# Editing a minibinder against a phage gp6-like connector protein

The target is the phage gp6-like head-tail connector protein from Brochothrix thermosphacta.

Target sequence: MITIVDIKTIKNALRIDHDYDDELLLDIYIPAAEIDIQTSITSNNDDSFFNDNKLYNLAVIILTNHFYEYHSIQTLDNVKDVNHSLSTLLQKLDGDYRLWAMNQQN

Starting binder sequence: SILSAKEGFKEFLKLFKKDKKEAMKFLRKFLKEKGIDVDDEPISDESMEVYIALFNAAERKEKKLN

Backbone model:
């Protein structure tokens, strides 16, 4: 599965210095975070807006970390608390997407 | 042949990006094939964390069958 945010970026941001969870990150957590974020912003299959986008990369890092921690904790209450910090970032990213989309019409 | 939990999750994500309704149909069928009965529960409005947990349960079921 191909992702926009590579595993090296994720591991550096999360301070993971081992390879034991690489398969989980590559196959599950990073792809899940990317699709969840992308589909919350647009139904369009064109990924070009998300390439080299710093806010998108940060959102993916945050959500991937959430999935990674959730795997080890297994409680739904923890899931609800994380959504507040991510909500503001997604609102900013949505606004940036709308501006980008308007500029493509030019 | 029956998809593994990892293959199933990758297909689920592909469908989820394209058409969420088709992704949910796939998810229900996949879980039923793995012996996880979700009946008529409204899973379509759950978060991605719940979908990950369901595929983890499917992985546990396939290991149990081996």
């Amino acid at each position: 599965m191909i992702t926009i945010v590579d595993i090296k970026t994720i591991k550096n941001a999360l301070r993971i210095d081992h390879d034991y969870d690489d398969e989980l990150l590559l196959d599950i957590y990073i792809p899940a975070a990317e699709i969840d974020i992308q589909t919350s912003i647009t139904s369009n299959n064109d990924d070009s807006f998300f390439n080299d986008n710093k806010l998108y990369n940060l959102a993916v890092i945050i959500l991937t970390n959430h999935f990674y921690e959730y795997h080890s904790i297994q409680t739904l209450d923890n899931v609800k608390d994380v959504n507040h910090s991510l909500s503001t970032l997604l609102q900013k990213l949505d606004g940036d997407y709308r501006l980008w989309a308007m500029n493509q019409q030019n | 042949s029956i998809l593994s939990a990892k293959e199933g999750f990758k297909e689920f994500l592909k469908l989820f990006k394209k058409d969420k309704k088709e992704a949910m149909k796939f998810l229900r069928k996949f879980l039923k094939e793995k012996g996880i009965d979700v009946d008529d529960e409204p899973i379509s409005d759950e978060s991605m964390e719940v979908y990950i947990a369901l595929f983890n349960a499917a992985e546990r079921k396939e290991k149990k069958l081996n």

Every structure and binding outcome described here is computed, and none comes from an experiment.

## Helix 1 and outlying positions

E59L + L65E, compared with the starting design as parent, is predicted to reduce affinity for the target. Neither Glu59 nor Leu65, both in binder helix 3, has a stable target contact in the parent. The mutant cannot be placed reliably on the target, so contacts do not explain the loss.

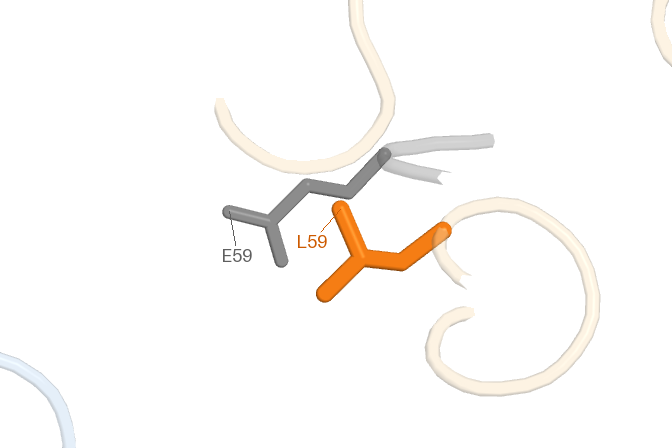
Close-up of E59L, with no target residue near enough to draw; close-ups show old side chains in gray, new ones in orange and target residues in blue. In every panel, a dashed line is a polar contact in that particular model; the description keeps to bonds found in a majority of the models.

The F16I + K17L + E49D mutant probably binds far less strongly, and its position on the target is uncertain. In the parent, Phe16 and Lys17 of helix 1 rest against target Ile35 and Thr39, and Lys17 also hydrogen-bonds to target Gln38 and forms a salt bridge with Asp47. Leucine can make neither polar interaction. Binder Glu49, shortened here, hydrogen-bonds to target His66. Any of these changes could contribute.

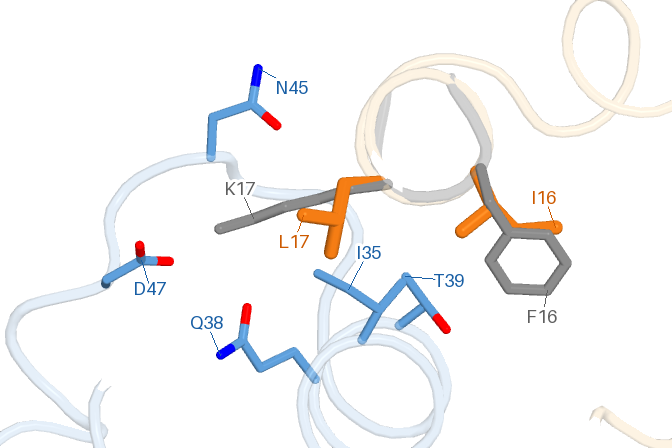
K17L and F16I, overlaid on the parent's pose, near target Ile35, Gln38, Thr39 and Asp47.

Once L27Y + F30I is introduced, the design is expected to become a much weaker binder, with no dependable binding geometry. Both positions lie in binder helix 2 and have no lasting target contact in the parent. Replacing Phe30 with a smaller, branched side chain might disturb the binder's own fold, but the two edits are not separated.

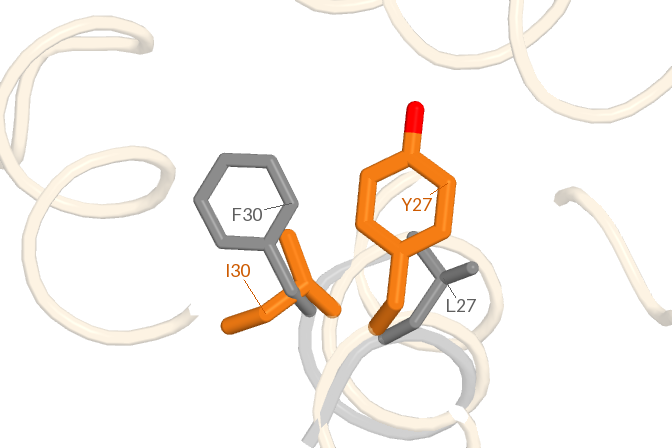
L27Y and F30I, overlaid on the parent's pose, with no target residue near enough to draw.

With F9M + L13V + K17M, the binder is predicted to grip the target far worse and takes no clear position. All three edits fall on the contact face of helix 1. The parent's Phe9 covers target Ile28 and Ala32, while its Leu13 reaches target Met1, Pro31, Ala32 and Ile35. Valine may be too short to span that patch, and methionine at binder position 17 gives up the lysine's charge.

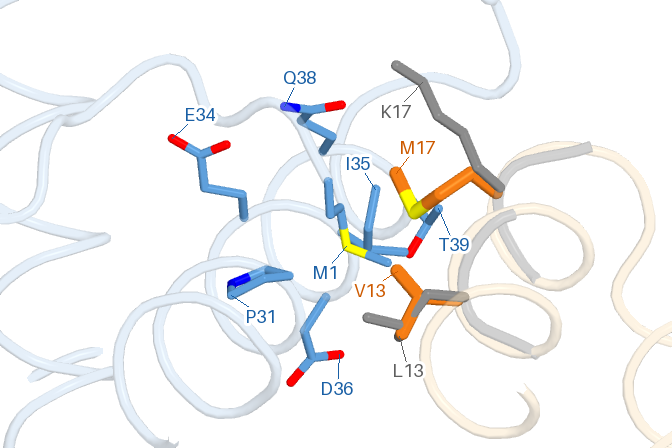
K17M and L13V, overlaid on the parent's pose, near target Met1, Pro31, Ile35, Gln38 and Thr39.

## The acidic edge and the surface around target Phe67

K6R + M48Q + V50I is predicted to reduce affinity sharply, leaving the complex poorly defined. Arginine keeps the charge with which binder Lys6 pairs with target Glu23, and binder Val50 has no regular target contact. The likelier cause is at Met48 in helix 3, which lies against target Ala32, Asp36 and Phe67. Glutamine would put a polar amide on that partly nonpolar surface.

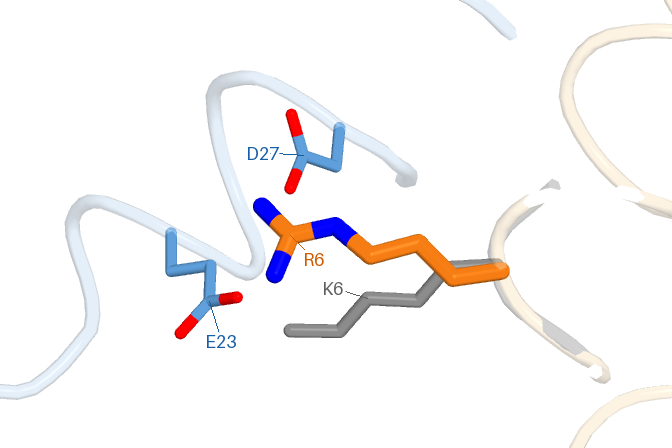
K6R, overlaid on the parent's pose, beside target Glu23 and Asp27.

The K10R + K20V + I52T mutant probably binds much less strongly, and no reliable arrangement emerges. Binder Lys10 forms a salt bridge with target Asp27, which arginine could in principle keep, and binder Lys20 stays clear of the target. The parent's Ile52, however, sits among target Ile28, Ala32 and Phe67. Threonine is smaller and carries a hydroxyl, plausibly a poor match for these hydrophobic neighbors.

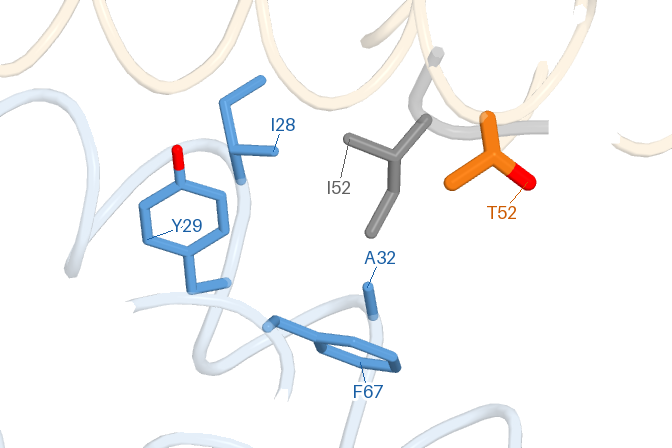
I52T, overlaid on the parent's pose, among target Ile28, Tyr29, Ala32 and Phe67.

Once F9M + M48Y + N56Y is introduced, the design is again expected to be a far weaker binder, without a trustworthy pose. The edits remove the binder's ring beside target Ile28 and add two rings to helix 3. One replaces Asn56, which only grazes target His71. The other may be too bulky for the space that flexible Met48 occupies beside target Phe67.

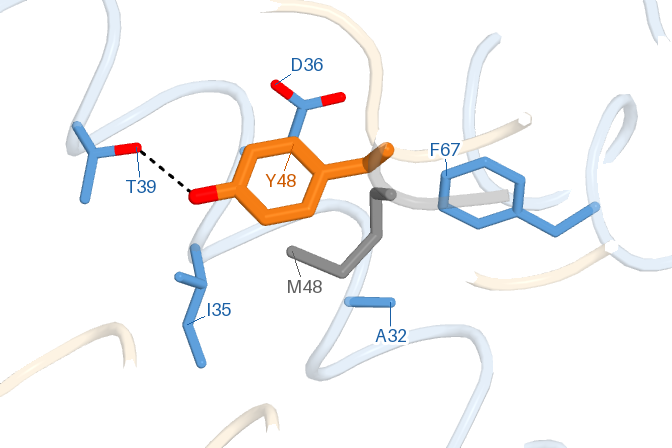
M48Y with target Ala32, Ile35, Asp36, Thr39 and Phe67.

## The rim and the patch around target Ile28

With K20R + E49G, the binder is predicted to grip the target better, and this mutant becomes the parent. Binder position 20 has no consistent target contact before or after. Glu49 hydrogen-bonds to target His66 and leans on Phe67 and Val79, whereas Gly49 merely brushes the latter two. The old hydrogen bond is evidently dispensable. Removing a partly buried charge may help, although neither edit is tested alone.

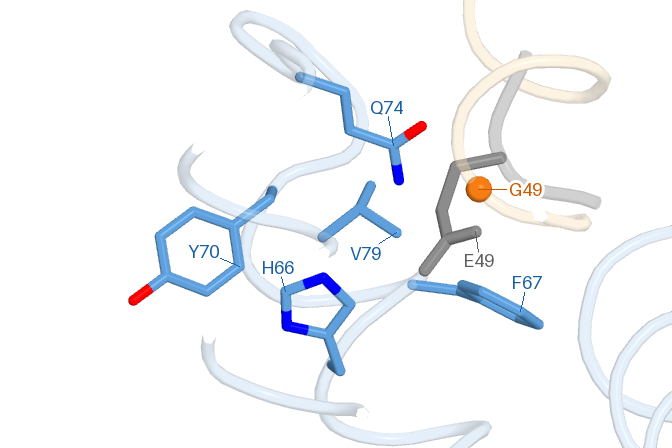
E49G near target His66, Phe67, Tyr70 and Val79.

S4T + F9M + L27Y is predicted to enhance affinity greatly, and all three edits pass into the next parent. Binder positions 4, in a loop, and 27 remain away from the target, while Met9 keeps target Ile28 but loses Ala32. Elsewhere, binder Phe55 gains contact with target Leu24, and binder Asn56 gains a hydrogen bond to target Tyr29. Binder Leu13 loses target Pro31, and binder Ile52 loses target Ala32.

This pattern suggests a shift in how the helices sit, though no single edit can be credited. F9M and L27Y both appear in earlier mutants predicted to be much weaker, so a combination's result is no verdict on each member.

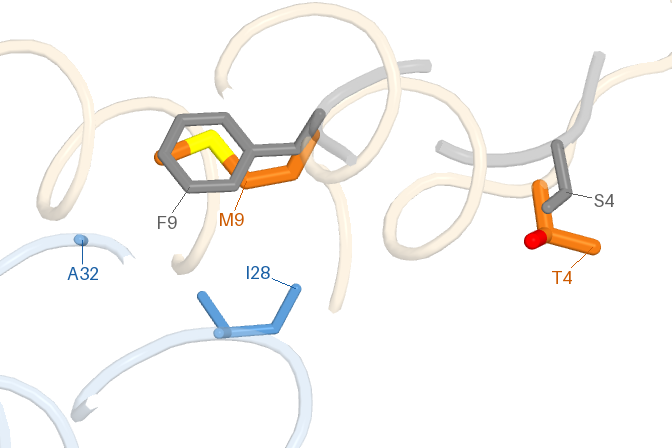
F9M and S4T, shown with target Ile28 and Ala32.

The M9F + R20K + E59L mutant probably binds more strongly still and becomes the parent. Restored Phe9 covers both target Ile28 and Ala32, and binder Leu13 regains target Pro31. Restored Lys20 lightly touches target Thr39 and Ser40. Where binder Glu59 only skims target Leu24, Leu59 settles against it, extending the hydrophobic contact. E59L also appears in the first mutant, so its value may depend on the accompanying edits or on helix 3 now lying near target Leu24.

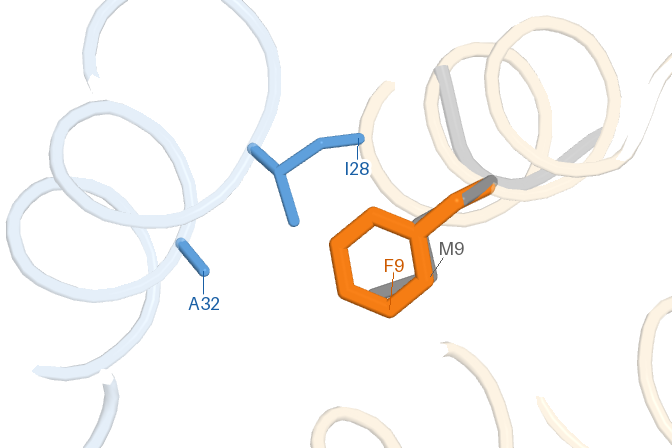
M9F beside target Ile28 and Ala32.

## The contact face of helix 3

Once K6I + M48I + F55Y is introduced, the design is expected to become a much weaker binder. The parent's Lys6 forms salt bridges with target Glu23 and Asp27 and lies along Ile28, while Ile6 keeps only a faint contact with Ile28. Binder Ile48 retains target Ala32 and Asp36 but trades Phe67 for Ile35. Binder Tyr55 keeps target Ile28 but loses Leu24. Binder Ile52 regains target Ala32, apparently too little to offset losses at three sites.

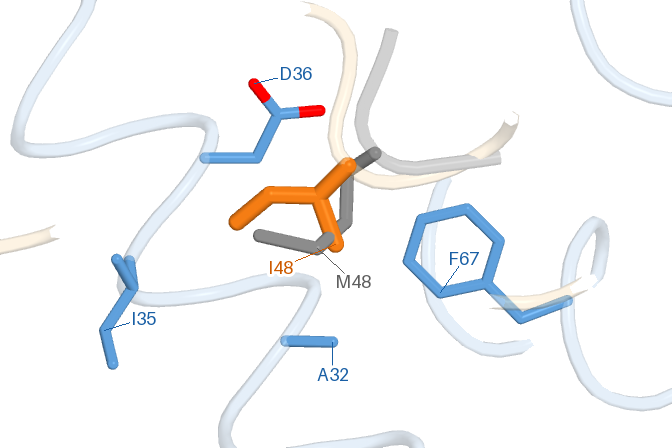
M48I with target Ala32, Ile35, Asp36 and Phe67.

With F16Y + M48N, the binder is predicted to grip far worse. Tyr16 meets target Ile35 just as Phe16 does. Asn48, in contrast, loses target Ala32 and scarcely reaches Asp36 and Phe67. The contacts therefore point to binder position 48, where a short polar side chain seems unable to fill the space methionine leaves.

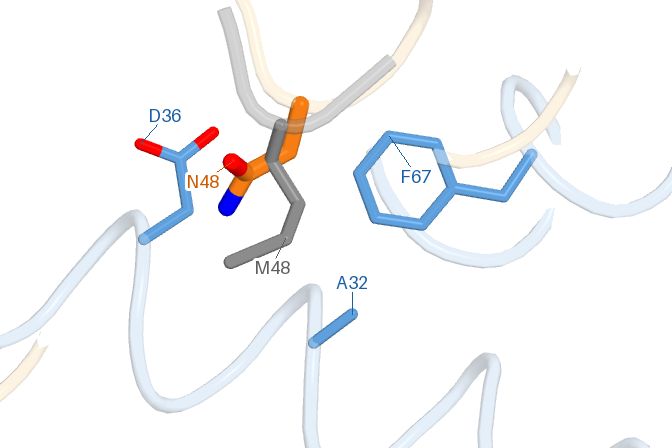
M48N with target Ala32, Asp36 and Phe67.

K20L + I52K + F55Y is predicted to reduce affinity severely, and the mutant's placement is unresolved. Binder Lys20 is peripheral, but Ile52 now nestles against target Tyr29 and Phe67. Lysine there would probably bury a charge among aromatic rings. Tyr55 also adds a hydroxyl where the parent's Phe55 meets nonpolar target Leu24 and Ile28.

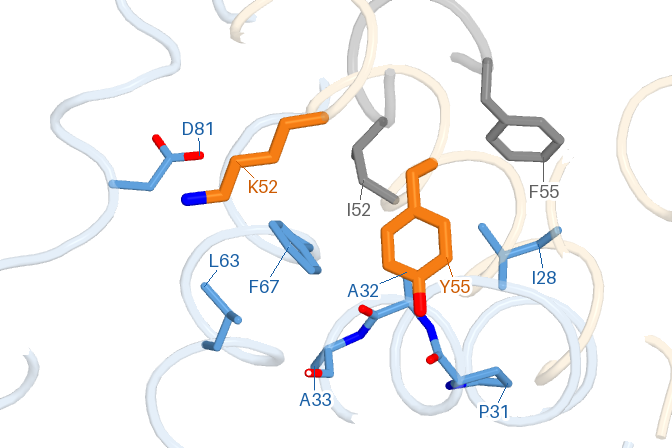
I52K and F55Y, overlaid on the parent's pose, near target Ile28, Ala32, Leu63 and Phe67.

The L13V + M48E + G49P mutant probably binds far less strongly, with no convincing fit to the target. Each edit carries a risk. Valine shortens the binder's reach toward target Met1, Pro31, Ala32 and Ile35, glutamate brings a negative charge toward target Asp36, and proline may distort helix 3 beside target Phe67.

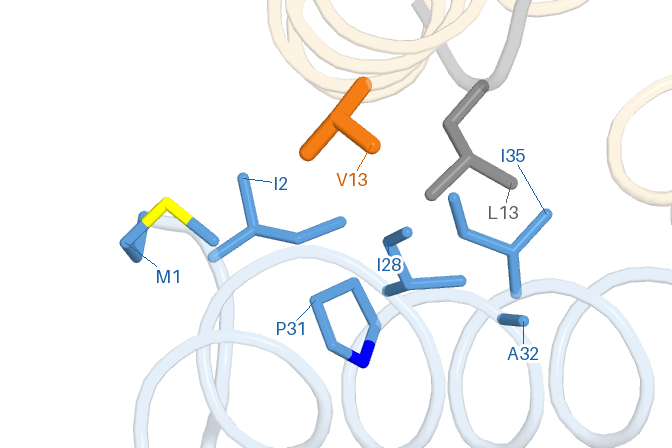
L13V among target Met1, Ile28, Pro31, Ala32 and Ile35.

Once I43L + N56H is introduced, the design is expected to be neither a tighter nor a weaker binder, and the parent is retained. Binder position 43 lies in a loop and stays off the target. Binder His56 preserves Asn56's hydrogen bond to target Tyr29 and adds ring contacts with target Tyr29 and His71. Extra contact need not raise predicted affinity.

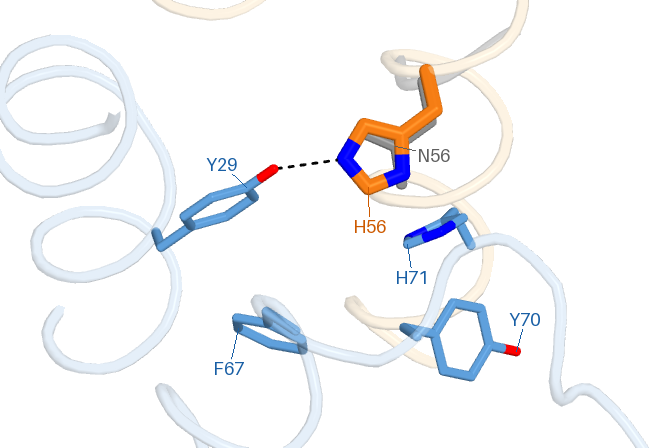
N56H near target Tyr29, Phe67, Tyr70 and His71.

With F9Y + M48L + L59E, the binder is predicted to grip much worse, and its pose is in doubt. Tyr9 brings a hydroxyl toward target Ile28 and Ala32, and Glu59 replaces the leucine that covers target Leu24. Leu48 is hydrophobic but branched, and may not follow methionine's path to target Phe67. The share due to each edit is unknown.

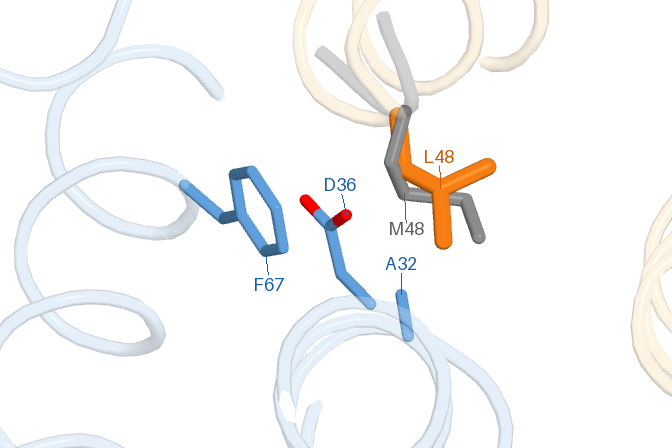
M48L with target Ala32, Asp36 and Phe67.

## The interface as a whole

The best design is the parent produced by M9F + R20K + E59L. It differs from the start by S4T + L27Y + E49G + E59L and is predicted to bind far more strongly, with a confidently modelled interface.

Final binder sequence: SILTAKEGFKEFLKLFKKDKKEAMKFYRKFLKEKGIDVDDEPISDESMGVYIALFNAALRKEKKLN

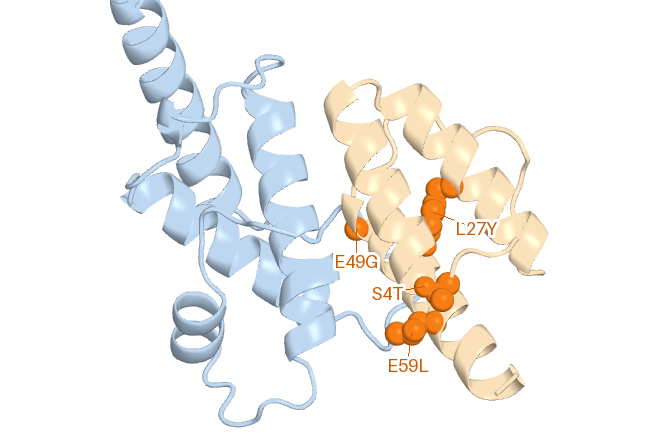
The final complex, with the target in pale blue, the binder in pale orange and side chains that differ from the start as orange spheres.

The predictions favor a continuous hydrophobic face built from binder helices 1 and 3. On helix 1, Phe9 covers target Ile28 and Ala32, although methionine is tolerated in one combination. Binder Leu13 spans target Pro31 to Ile35, and binder Phe16 and Lys17 flank that isoleucine. On helix 3, Met48 and Ile52 meet target Phe67, while Phe55 and Leu59 cover target Leu24.

Around this face, the models favor positive charge at binder positions 6 and 10, opposite target Glu23 and Asp27. Asparagine or histidine at binder position 56 hydrogen-bonds to target Tyr29, and binder Arg60 bonds to the backbone of target His71. Glycine suffices at binder position 49. Binder Thr4 and Tyr27 accompany the largest predicted gain without directly engaging the target.

The predictions disfavor polar or charged residues at binder position 52, valine at 13, tyrosine at 55 and, most consistently, replacement of Met48, even by another hydrophobic residue. Each of these is tested only alongside other edits, so the recurring patterns are firmer guidance than any single substitution.